Changing a Nanobody at the Surface of Cytidine Deaminase

The target is a cytidine deaminase from the Terrabacteria group, an enzyme that converts cytidine to uridine.

Target sequence: MTQLSDTELLQAARDAATRAYAPYSSFPVGAALVSADGTLYTGCNVENAAYGEAICAERNAVTTMIAAGSPPRLSAVAVVGLKAAPCWPCGACRQVLREFHCERVIVEDPDGNPVSLAFDDLLPNSFGPDALEGK

The binder is a nanobody, a single antibody domain that reaches its target mainly through three variable loops, called CDR1, CDR2 and CDR3.

Starting nanobody: QVQLQESGGGLVQAGGSLRLSCAASGTTISNRIVGWYRQAPGKEREFVATIGIRGGSFYADSVKGRFTISRDNAKNTVYLQMNSLKPEDTAVYYCAVDNEFSRFFDYWGQGTQVTVSS

Co-folded model of the target and the binder:
């Protein structure tokens, strides 16, 4: 499998977002992840009237990856929200991605160009006064 | 409520420097991704720079090598050091902070004007 560029990953995430079930927020989100073996998986958000039952795009992509029999390890995740850029993973999705050793996150700037950070840069600091939760 | 206040803008000659500040209240930014954006008259908002929670950064190609984003968590503030300013850098500069609980509602400041004269 040829390795996809950041732009190609964002396009895959954008295509996945068009399939989102987002009637309550009206904010479709798509994700494209690359497993450790280089295989691409995509997902989109799936909302629910019972708010706690909603599934984020990143989780949907991860569950797709695992159900397909992939090794349980990510290298990168691209995320696209169709209504805003940048669209960084939410805190719950960051914990999901952490479980599978995500290394890098790619989002769009307002012009659709890639912006990326190492995944560790999305994780809260666990030391000192700056480690206050829920902020 | 969460509020972001940009400061440090102004008039400067080409080749000069300014440092912008983004001070937060109502939230602690030490565990947030923070970005700087700018909008010139008649143009769409464009990305300038972002800084992650652990200090990693990413810059638009147009500002690489001239601008530096940094954070001071003790002051709940993020900075944008702008060197070698060009007339093309003239814009209103905004800071934005991710909302880790709802990706649908990022927080934005009101902006600070930077004007670079030739």
């Amino acid at each position: 499998m040829t390795q996809l560029s950041d732009t190609e990953l964002l396009q895959a995430a954008r295509d996945a977002a068009t399939r989102a079930y987002a009637p309550y927020s009206s904010f479709p989100v798509g994700a494209a992840l690359v497993s450790a073996d280089g295989t691409l998986y995509t997902g989109c958000n799936v909302e629910n009237a019972a708010y706690g039952e909603a599934i984020c795009a990143e989780r949907n992509a991860v569950t797709t990856m695992i159900a397909a029999g992939s090794p349980p390890r990510l290298s990168a995740v691209a995320v696209v929200g169709l209504k805003a850029a940048p669209c960084w993973p939410c805190g719950a999705c960051r914990q999901v991605l952490r479980e599978f050793h995500c290394e890098r996150v790619i989002v769009e700037d307002p012009d659709g160009n890639p912006v990326s950070l190492a995944f560790d840069d999305l994780l809260p600091n666990s030391f000192g006064p700056d480690a206050l939760e829920g902020k | 409520q969460v509020q972001l206040q940009e400061s440090g803008g102004g008039l400067v000659q080409a080749g000069g420097s300014l440092r912008l500040s983004c001070a937060a209240s109502g939230t602690t930014i030490s565990n947030r991704i923070v970005g700087w954006y700018r909008q010139a008259p008649g143009k769409e908002r464009e990305f300038v720079a972002t800084i992650g929670i652990r200090g990693g950064s990413f810059y638009a190609d147009s500002v690489k090598g001239r601008f530096t984003i940094s954070r001071d968590n003790a002051k709940n503030t993020v900075y944008l050091q702008m060197n070698s300013l060009k007339p093309e850098d003239t814009a209103v500069y905004y800071c934005a902070v991710d909302n880790e609980f709802s990706r649908f509602f990022d927080y934005w400041g009101q902006g600070t004007q930077v004007t670079v004269s030739s």

Residues are numbered straight along each chain as shown, not by an antibody scheme. Every structure here is a computed model, and the outcomes rest on predicted interface scores, not on measured affinities.

The site combines several kinds of surface. The target's Glu58 and Arg94 offer opposite charges, and Trp88 offers a broad aromatic face. Asp120 and Asp121 add negative charge beside a loop that runs through Leu123 and Pro124. In the starting model, the nanobody's CDR1 and CDR2 lie mostly over this last region. There Ile33 packs against Trp88, Leu117 and Leu122, while Arg54 meets the two aspartates. CDR3 reaches the other side, where Asp98 pairs with Arg94 and Arg103 pairs with Glu58. Each mutant below is compared with the best design up to that point, the current lead.

The first mutant has glycine in place of Ser102, in CDR3. I'd call this swap a predicted winner for binding the target, and it becomes the current lead. Ser102 has no steady contact with the target, whereas the backbone of Gly102 hydrogen-bonds to Arg94. Nearby, Phe101 gains a backbone-to-backbone hydrogen bond with the target's Gly91 and packs against Pro124. Ile33 loses its contact with Leu117. A likely reason for the gain is size: without a side chain, residue 102 can sit closer to the target.

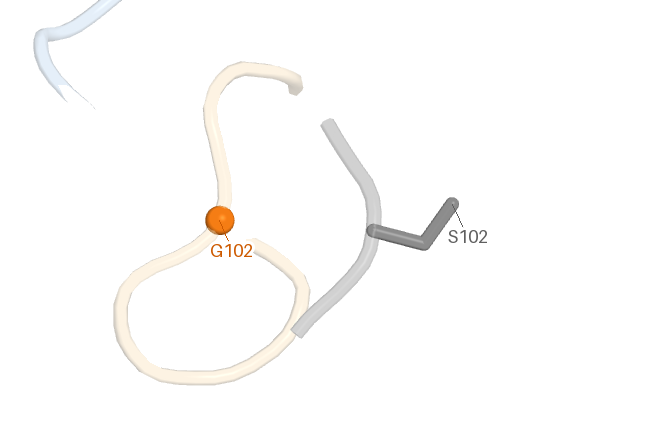
Glycine (orange) in place of Ser102 (gray), with the old binder laid onto the new pose and no target residue, which would be blue, close enough to be drawn. Here and below, any dashes link polar atoms that lie close in one sampled model; only those that persist from model to model count as bonds in the text.

The next mutant carries two swaps: serine in place of Thr28, in CDR1, and glycine in place of Phe101, in CDR3. The double substitution is predicted to enhance affinity for the target, and it is the new current lead. Residue 28 has no steady contact before or after. Phe101 packs on the target's Gly91 and Pro124, and glycine gives that up while keeping the backbone hydrogen bond with Gly91. The contacts do not explain the improvement, and the two swaps are not separated here.

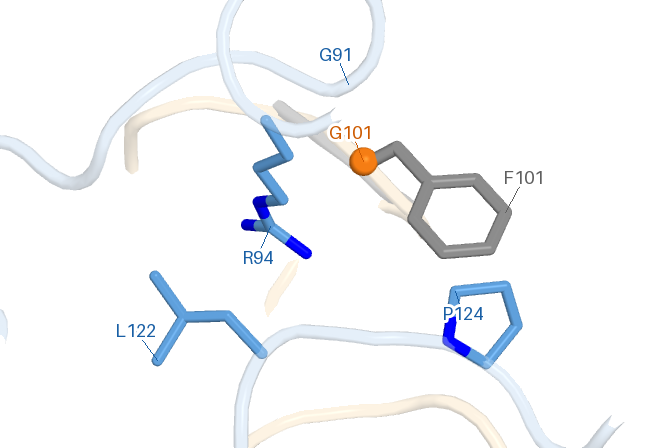
Glycine in place of Phe101, near the target's Gly91, Arg94, Leu122 and Pro124.

Next comes alanine in place of Phe58, in CDR2. The alanine variant is no gain and no loss, predicted to bind about as well as the current lead, which stays as it is. Phe58 packs on the target's Pro114, Val115 and Ser116, while the small alanine makes only slight contact with Val115, Ser116 and Leu117. The inference is that this aromatic packing contributes little to the predicted binding.

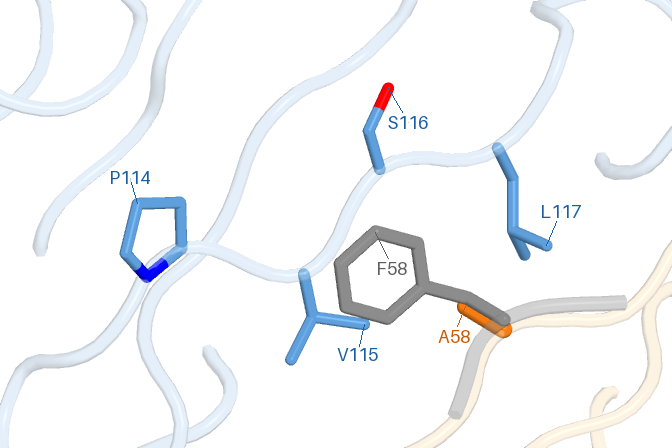
Alanine in place of Phe58, near the target's Pro114, Val115, Ser116 and Leu117.

Two arginines change in the following mutant: asparagine in place of Arg54, in CDR2, and tryptophan in place of Arg103, in CDR3. I'd call the pair a loser for binding the target, predicted to be far worse than the current lead, which is kept. Asn54 still hydrogen-bonds to the backbone of Asp120 and Leu123. The change at 103 is more drastic. In the lead, Arg103 forms a salt bridge with Glu58, hydrogen-bonds to Trp88 and packs among Cys87, Trp88 and Cys90, whereas Trp103 only grazes Phe27. Uncharged tryptophan cannot pair with Glu58, which probably contributes to the loss, though the swaps were made together.

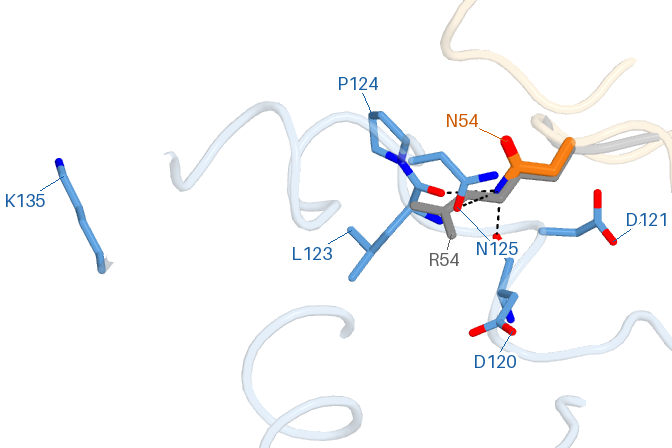
Asparagine in place of Arg54, near the target's Asp120, Asp121, Leu123, Pro124, Asn125 and Lys135.

A triple mutant puts phenylalanine in place of Ser57, in CDR2, and, in CDR3, alanine in place of Arg103 and tyrosine in place of Phe105. The triple substitution is predicted to reduce affinity for the target by a large margin, so the current lead stands. Residue 57 makes only slight contact with Leu117 either way. Ala103 loses the salt bridge to Glu58 and the hydrogen bonds to Trp88. Phe105 packs on Pro86 and Trp88, but Tyr105 comes only loosely near Phe27. Losing the charge opposite Glu58 is again a plausible cause, but the trial cannot divide the blame.

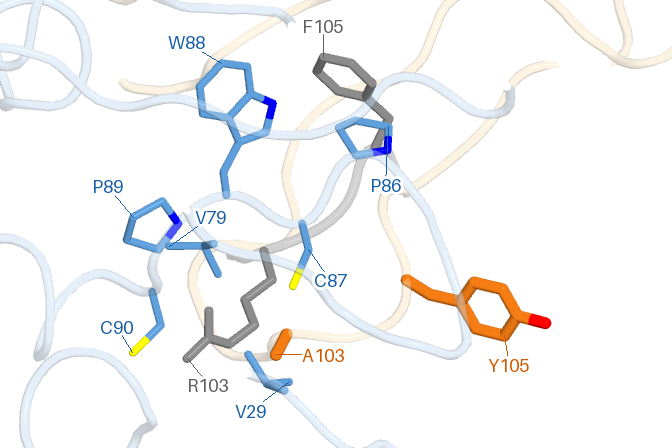
Alanine in place of Arg103 and tyrosine in place of Phe105, near the target's Val29, Val79, Pro86, Cys87, Trp88, Pro89 and Cys90.

The next mutant has methionine in place of Phe58 and isoleucine in place of Phe105. This variant is one to drop, predicted to bind the target far worse than the current lead, which is unchanged. Met58 keeps its packing on Val115 and Ser116. Ile105 trades Pro86 and Trp88 for Ala84, and Gly101 loses its backbone bond with Gly91. Since alanine at 58 is neutral, the loss of an aromatic ring at 105 is the likelier problem, although methionine at 58 is not tested alone.

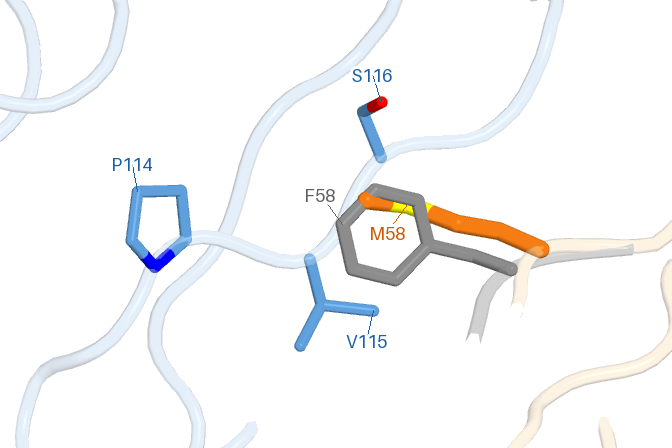
Methionine in place of Phe58, near the target's Pro114, Val115 and Ser116.

Another double mutant places histidine in place of Gly52, in CDR2, and lysine in place of Phe104, in CDR3. I'd call this pair a loser for binding the target, with a large predicted drop, and the current lead remains. Gly52 lies lightly against Leu117 and Asp121, and Phe104 packs on Phe27, Ala84 and Cys87. The model cannot place the mutant reliably, so there are no new contacts to read. A charged lysine probably suits this largely nonpolar patch poorly, but histidine may share the blame.

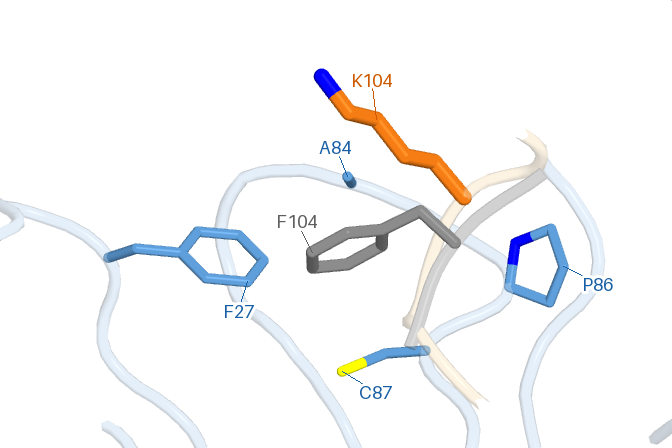
Lysine in place of Phe104, laid onto the earlier design's pose, near the target's Phe27, Ala84, Pro86 and Cys87.

Then glutamine stands in place of Thr50, in CDR2, together with arginine in place of Gly101. The double substitution is predicted to reduce affinity for the target greatly, and the current lead is retained. Thr50 packs on Leu117, and Gln50 adds contacts with Trp88 and Val115. Arg101 keeps the backbone hydrogen bond with Gly91. On contacts alone the mutant looks no poorer, so they do not explain the result.

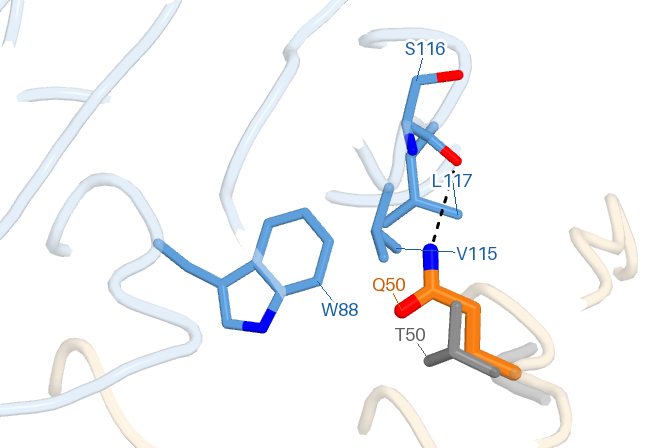
Glutamine in place of Thr50, near the target's Trp88, Val115, Ser116 and Leu117.

A single swap follows, tyrosine in place of Arg54. The tyrosine variant is one to drop, predicted to bind the target worse than the current lead, which stays. The side chain of Arg54 hydrogen-bonds to the backbone of Asp120 and Pro124 and packs on both aspartates. Tyr54 still packs there and bonds to the backbone of Leu123 and Asn125. What it lacks is a positive charge beside Asp120 and Asp121, the probable reason for the drop.

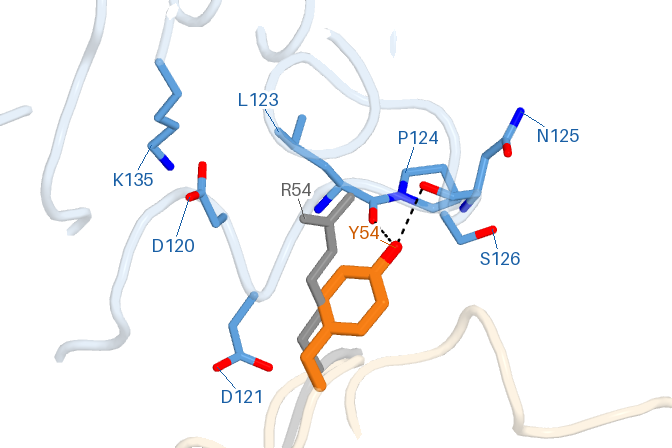
Tyrosine in place of Arg54, near the target's Asp120, Asp121, Leu123, Pro124, Asn125, Ser126 and Lys135.

The same position is then given leucine in place of Arg54. I'd call this swap a loser for binding the target, and the predicted loss is large, so the current lead holds. Leu54 packs on Asp120, Asp121 and Pro124, but its side chain makes no hydrogen bonds. Asn31, in CDR1, also loses its contacts with Pro124 and with the backbone of Asn125. Leucine offers neither charge nor polarity next to two aspartates, which fits a larger penalty than tyrosine's.

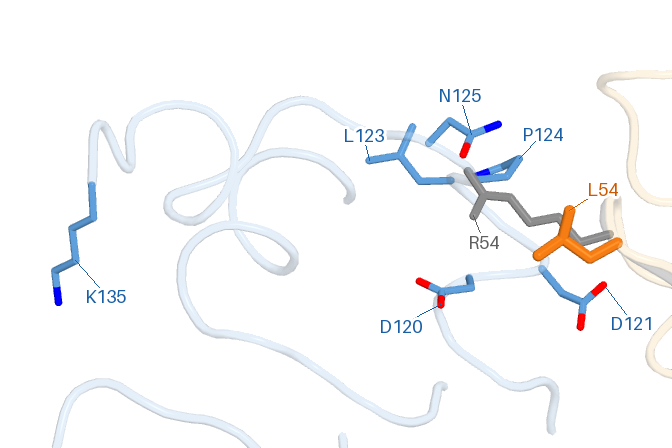
Leucine in place of Arg54, near the target's Asp120, Asp121, Leu123, Pro124, Asn125 and Lys135.

Aspartate in place of Gly101 comes next. The substitution is predicted to be neutral with respect to affinity for the target, and the current lead is not replaced. Asp101 keeps the backbone hydrogen bond with Gly91, while Ile53 loses packing on Asp121 and Arg103 loses packing on Trp88. The position seems to work mainly through its backbone, which would explain why this side chain changes little.

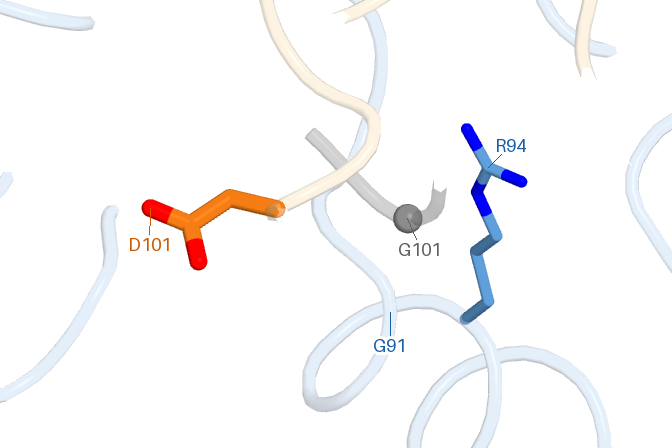
Aspartate in place of Gly101, near the target's Gly91 and Arg94.

The next mutant has proline in place of Arg103. The proline variant is one to drop, predicted to bind the target far worse than the current lead, which carries on. Pro103 packs on Phe27 but loses the salt bridge with Glu58 and every contact with Trp88. The backbone bonds from Gly101 to Gly91 and from Gly102 to Arg94 disappear too. This time the swap stands alone, so the large loss belongs to it. Missing charge is a likely part of the cause.

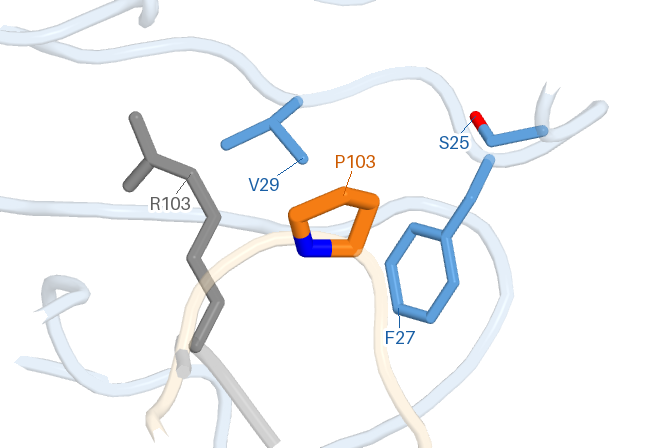
Proline in place of Arg103, with the old binder laid onto the new pose, near the target's Ser25, Phe27 and Val29.

Now leucine goes in place of Gly56, in CDR2. I'd call this swap a loser for binding the target, with a large predicted loss, and the current lead is kept. The backbone of Gly56 hydrogen-bonds to Asp121. With leucine the model gives no dependable placement, so the new contacts are unknown. The added bulk probably does not fit where glycine sits so near the target.

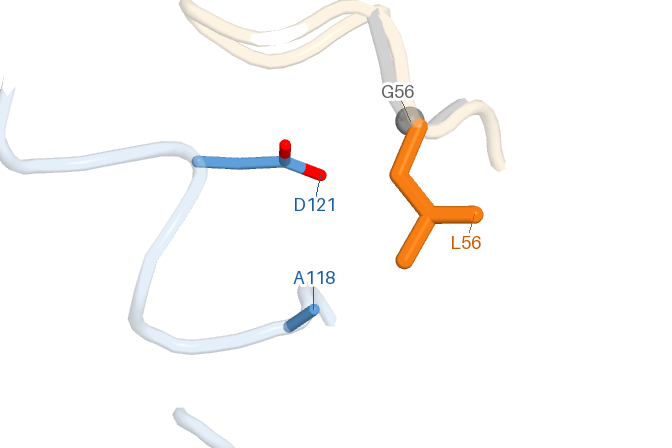
Leucine in place of Gly56, near the target's Ala118 and Asp121.

A triple mutant combines alanine in place of Phe58 with two CDR3 swaps, threonine in place of Asp98 and aspartate in place of Asn99. The triple substitution is predicted to enhance affinity for the target, and it becomes the current lead. Asp98 gives up its salt bridge with Arg94, and Thr98 only brushes Trp88. Residue 99 has no steady contact before or after. Thr50 gains packing on Trp88, but Arg54 loses its backbone bond to Asp121. Alanine at 58 is neutral alone, so the gain seems to need one or both of the other swaps. The contacts do not show why.

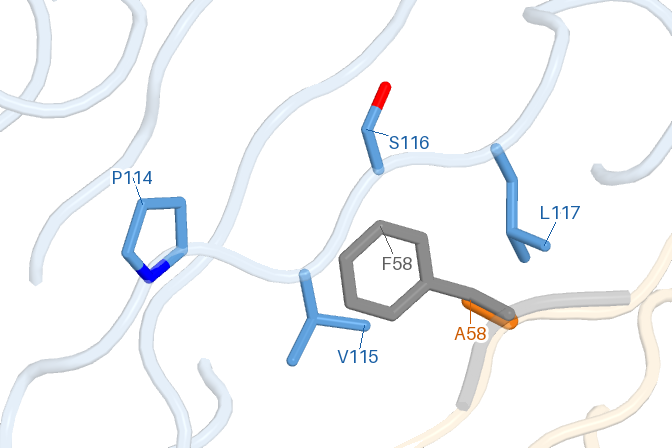
Alanine in place of Phe58, near the target's Pro114, Val115, Ser116 and Leu117.

On this new background, leucine is placed in place of Phe104. The leucine variant is no gain and no loss, predicted to bind the target about as well as the current lead, which stays. Leu104 packs on the same three residues as Phe104: Phe27, Ala84 and Cys87. A nonpolar side chain appears to be enough here, with no need for an aromatic ring.

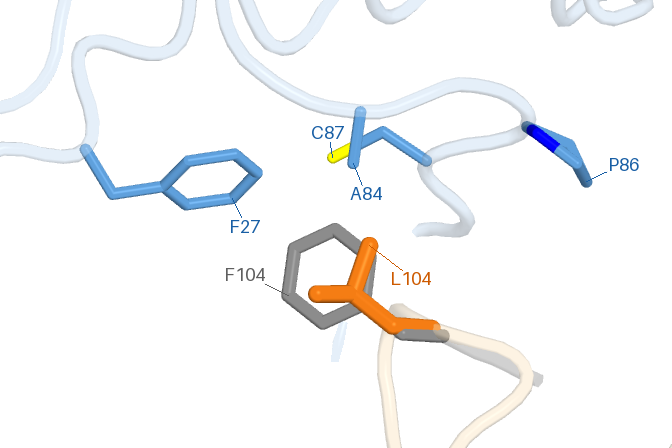
Leucine in place of Phe104, near the target's Phe27, Ala84, Pro86 and Cys87.

The next mutant has isoleucine in place of Asn31 and phenylalanine in place of Ile33, both in CDR1, plus tryptophan in place of Gly101. I'd call this trio a loser for binding the target, predicted to fall far below the current lead, which is unchanged. Phe33 and Trp101 both add packing, and Arg54 gains a salt bridge with Asp120. Against that, Ile31 loses the hydrogen bond that Asn31 makes to the backbone of Asn125, and Ser30 loses its own bond to Asn125. Nonpolar isoleucine cannot replace the asparagine's bond, a possible cause among three changes.

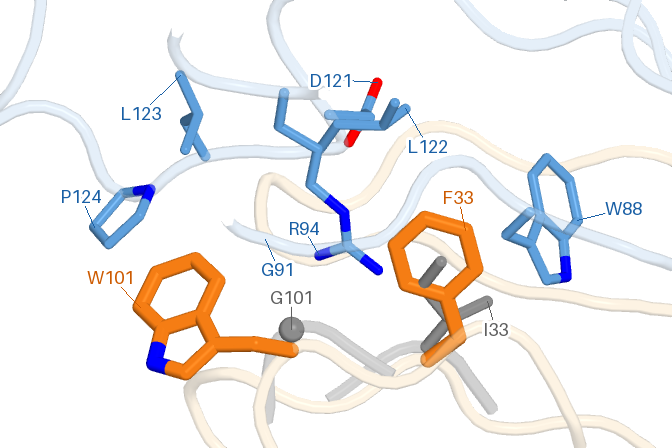
Tryptophan in place of Gly101 and phenylalanine in place of Ile33, near the target's Trp88, Gly91, Arg94, Asp121, Leu122, Leu123 and Pro124.

The same three positions change again, with phenylalanine in place of Asn31, valine in place of Ile33 and tyrosine in place of Gly101. The triple substitution is predicted to reduce affinity for the target, and the current lead is kept. Phe31 still packs on Pro124 but cannot make the hydrogen bond to Asn125, and the one from Ser30 is lost again. The smaller Val33 keeps Trp88 but not Leu122. The lost polar contacts at Asn125 are a plausible cause, though not an isolated one.

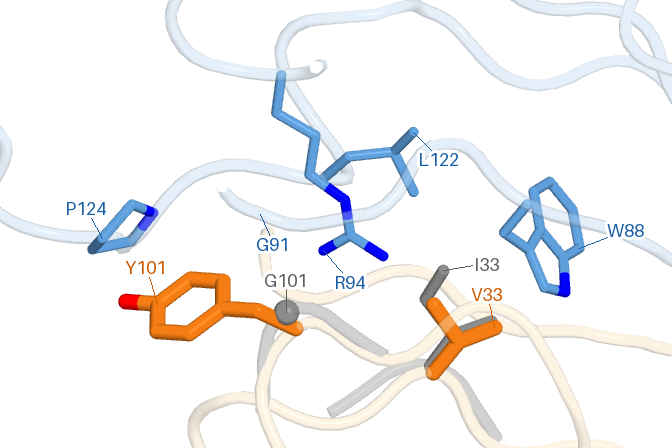
Tyrosine in place of Gly101 and valine in place of Ile33, near the target's Trp88, Gly91, Arg94, Leu122 and Pro124.

The best design is therefore the lead that carries serine at 28, alanine at 58, threonine at 98, aspartate at 99 and glycine at 101 and 102. It is predicted to bind far better than the starting nanobody.

Best design: QVQLQESGGGLVQAGGSLRLSCAASGTSISNRIVGWYRQAPGKEREFVATIGIRGGSAYADSVKGRFTISRDNAKNTVYLQMNSLKPEDTAVYYCAVTDEGGRFFDYWGQGTQVTVSS

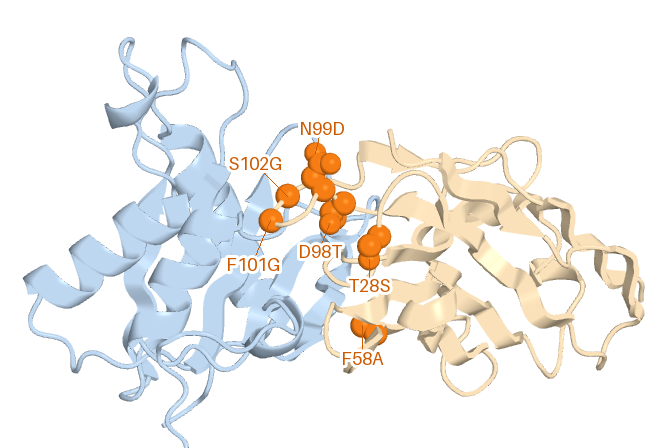
The whole complex, with the target in pale blue, the binder in pale orange and the side chains that differ from the start as orange spheres.

What does this target want from a binder? The predictions favor arginine at binder position 103 most clearly, where it meets Glu58 and Trp88. Tryptophan, alanine and proline there all go with large losses, and proline does so alone. They also favor arginine at 54, beside Asp120 and Asp121, since tyrosine and leucine each cost affinity on their own.

Position 104 calls for a nonpolar side chain: leucine matches phenylalanine, while lysine appears only in a failing pair. Phenylalanine at 105 looks worth keeping, and so does asparagine at 31, but their replacements were always tested in company. Glycine suits 56, where leucine is heavily penalized, and 102, where it improves on serine. At 101, glycine and aspartate score alike, and larger side chains appear only in losing combinations.

Not every contact earns its place. The phenylalanine at 58 can be dispensed with, and the salt bridge from Asp98 to Arg94 can be given up within an improving combination. The predictions advise against removing the positive charges at 54 and 103 or adding bulk at 56. One feature remains untested: the binder's Glu46 lies close to the target's Asp111, and two like charges there may be unfavorable.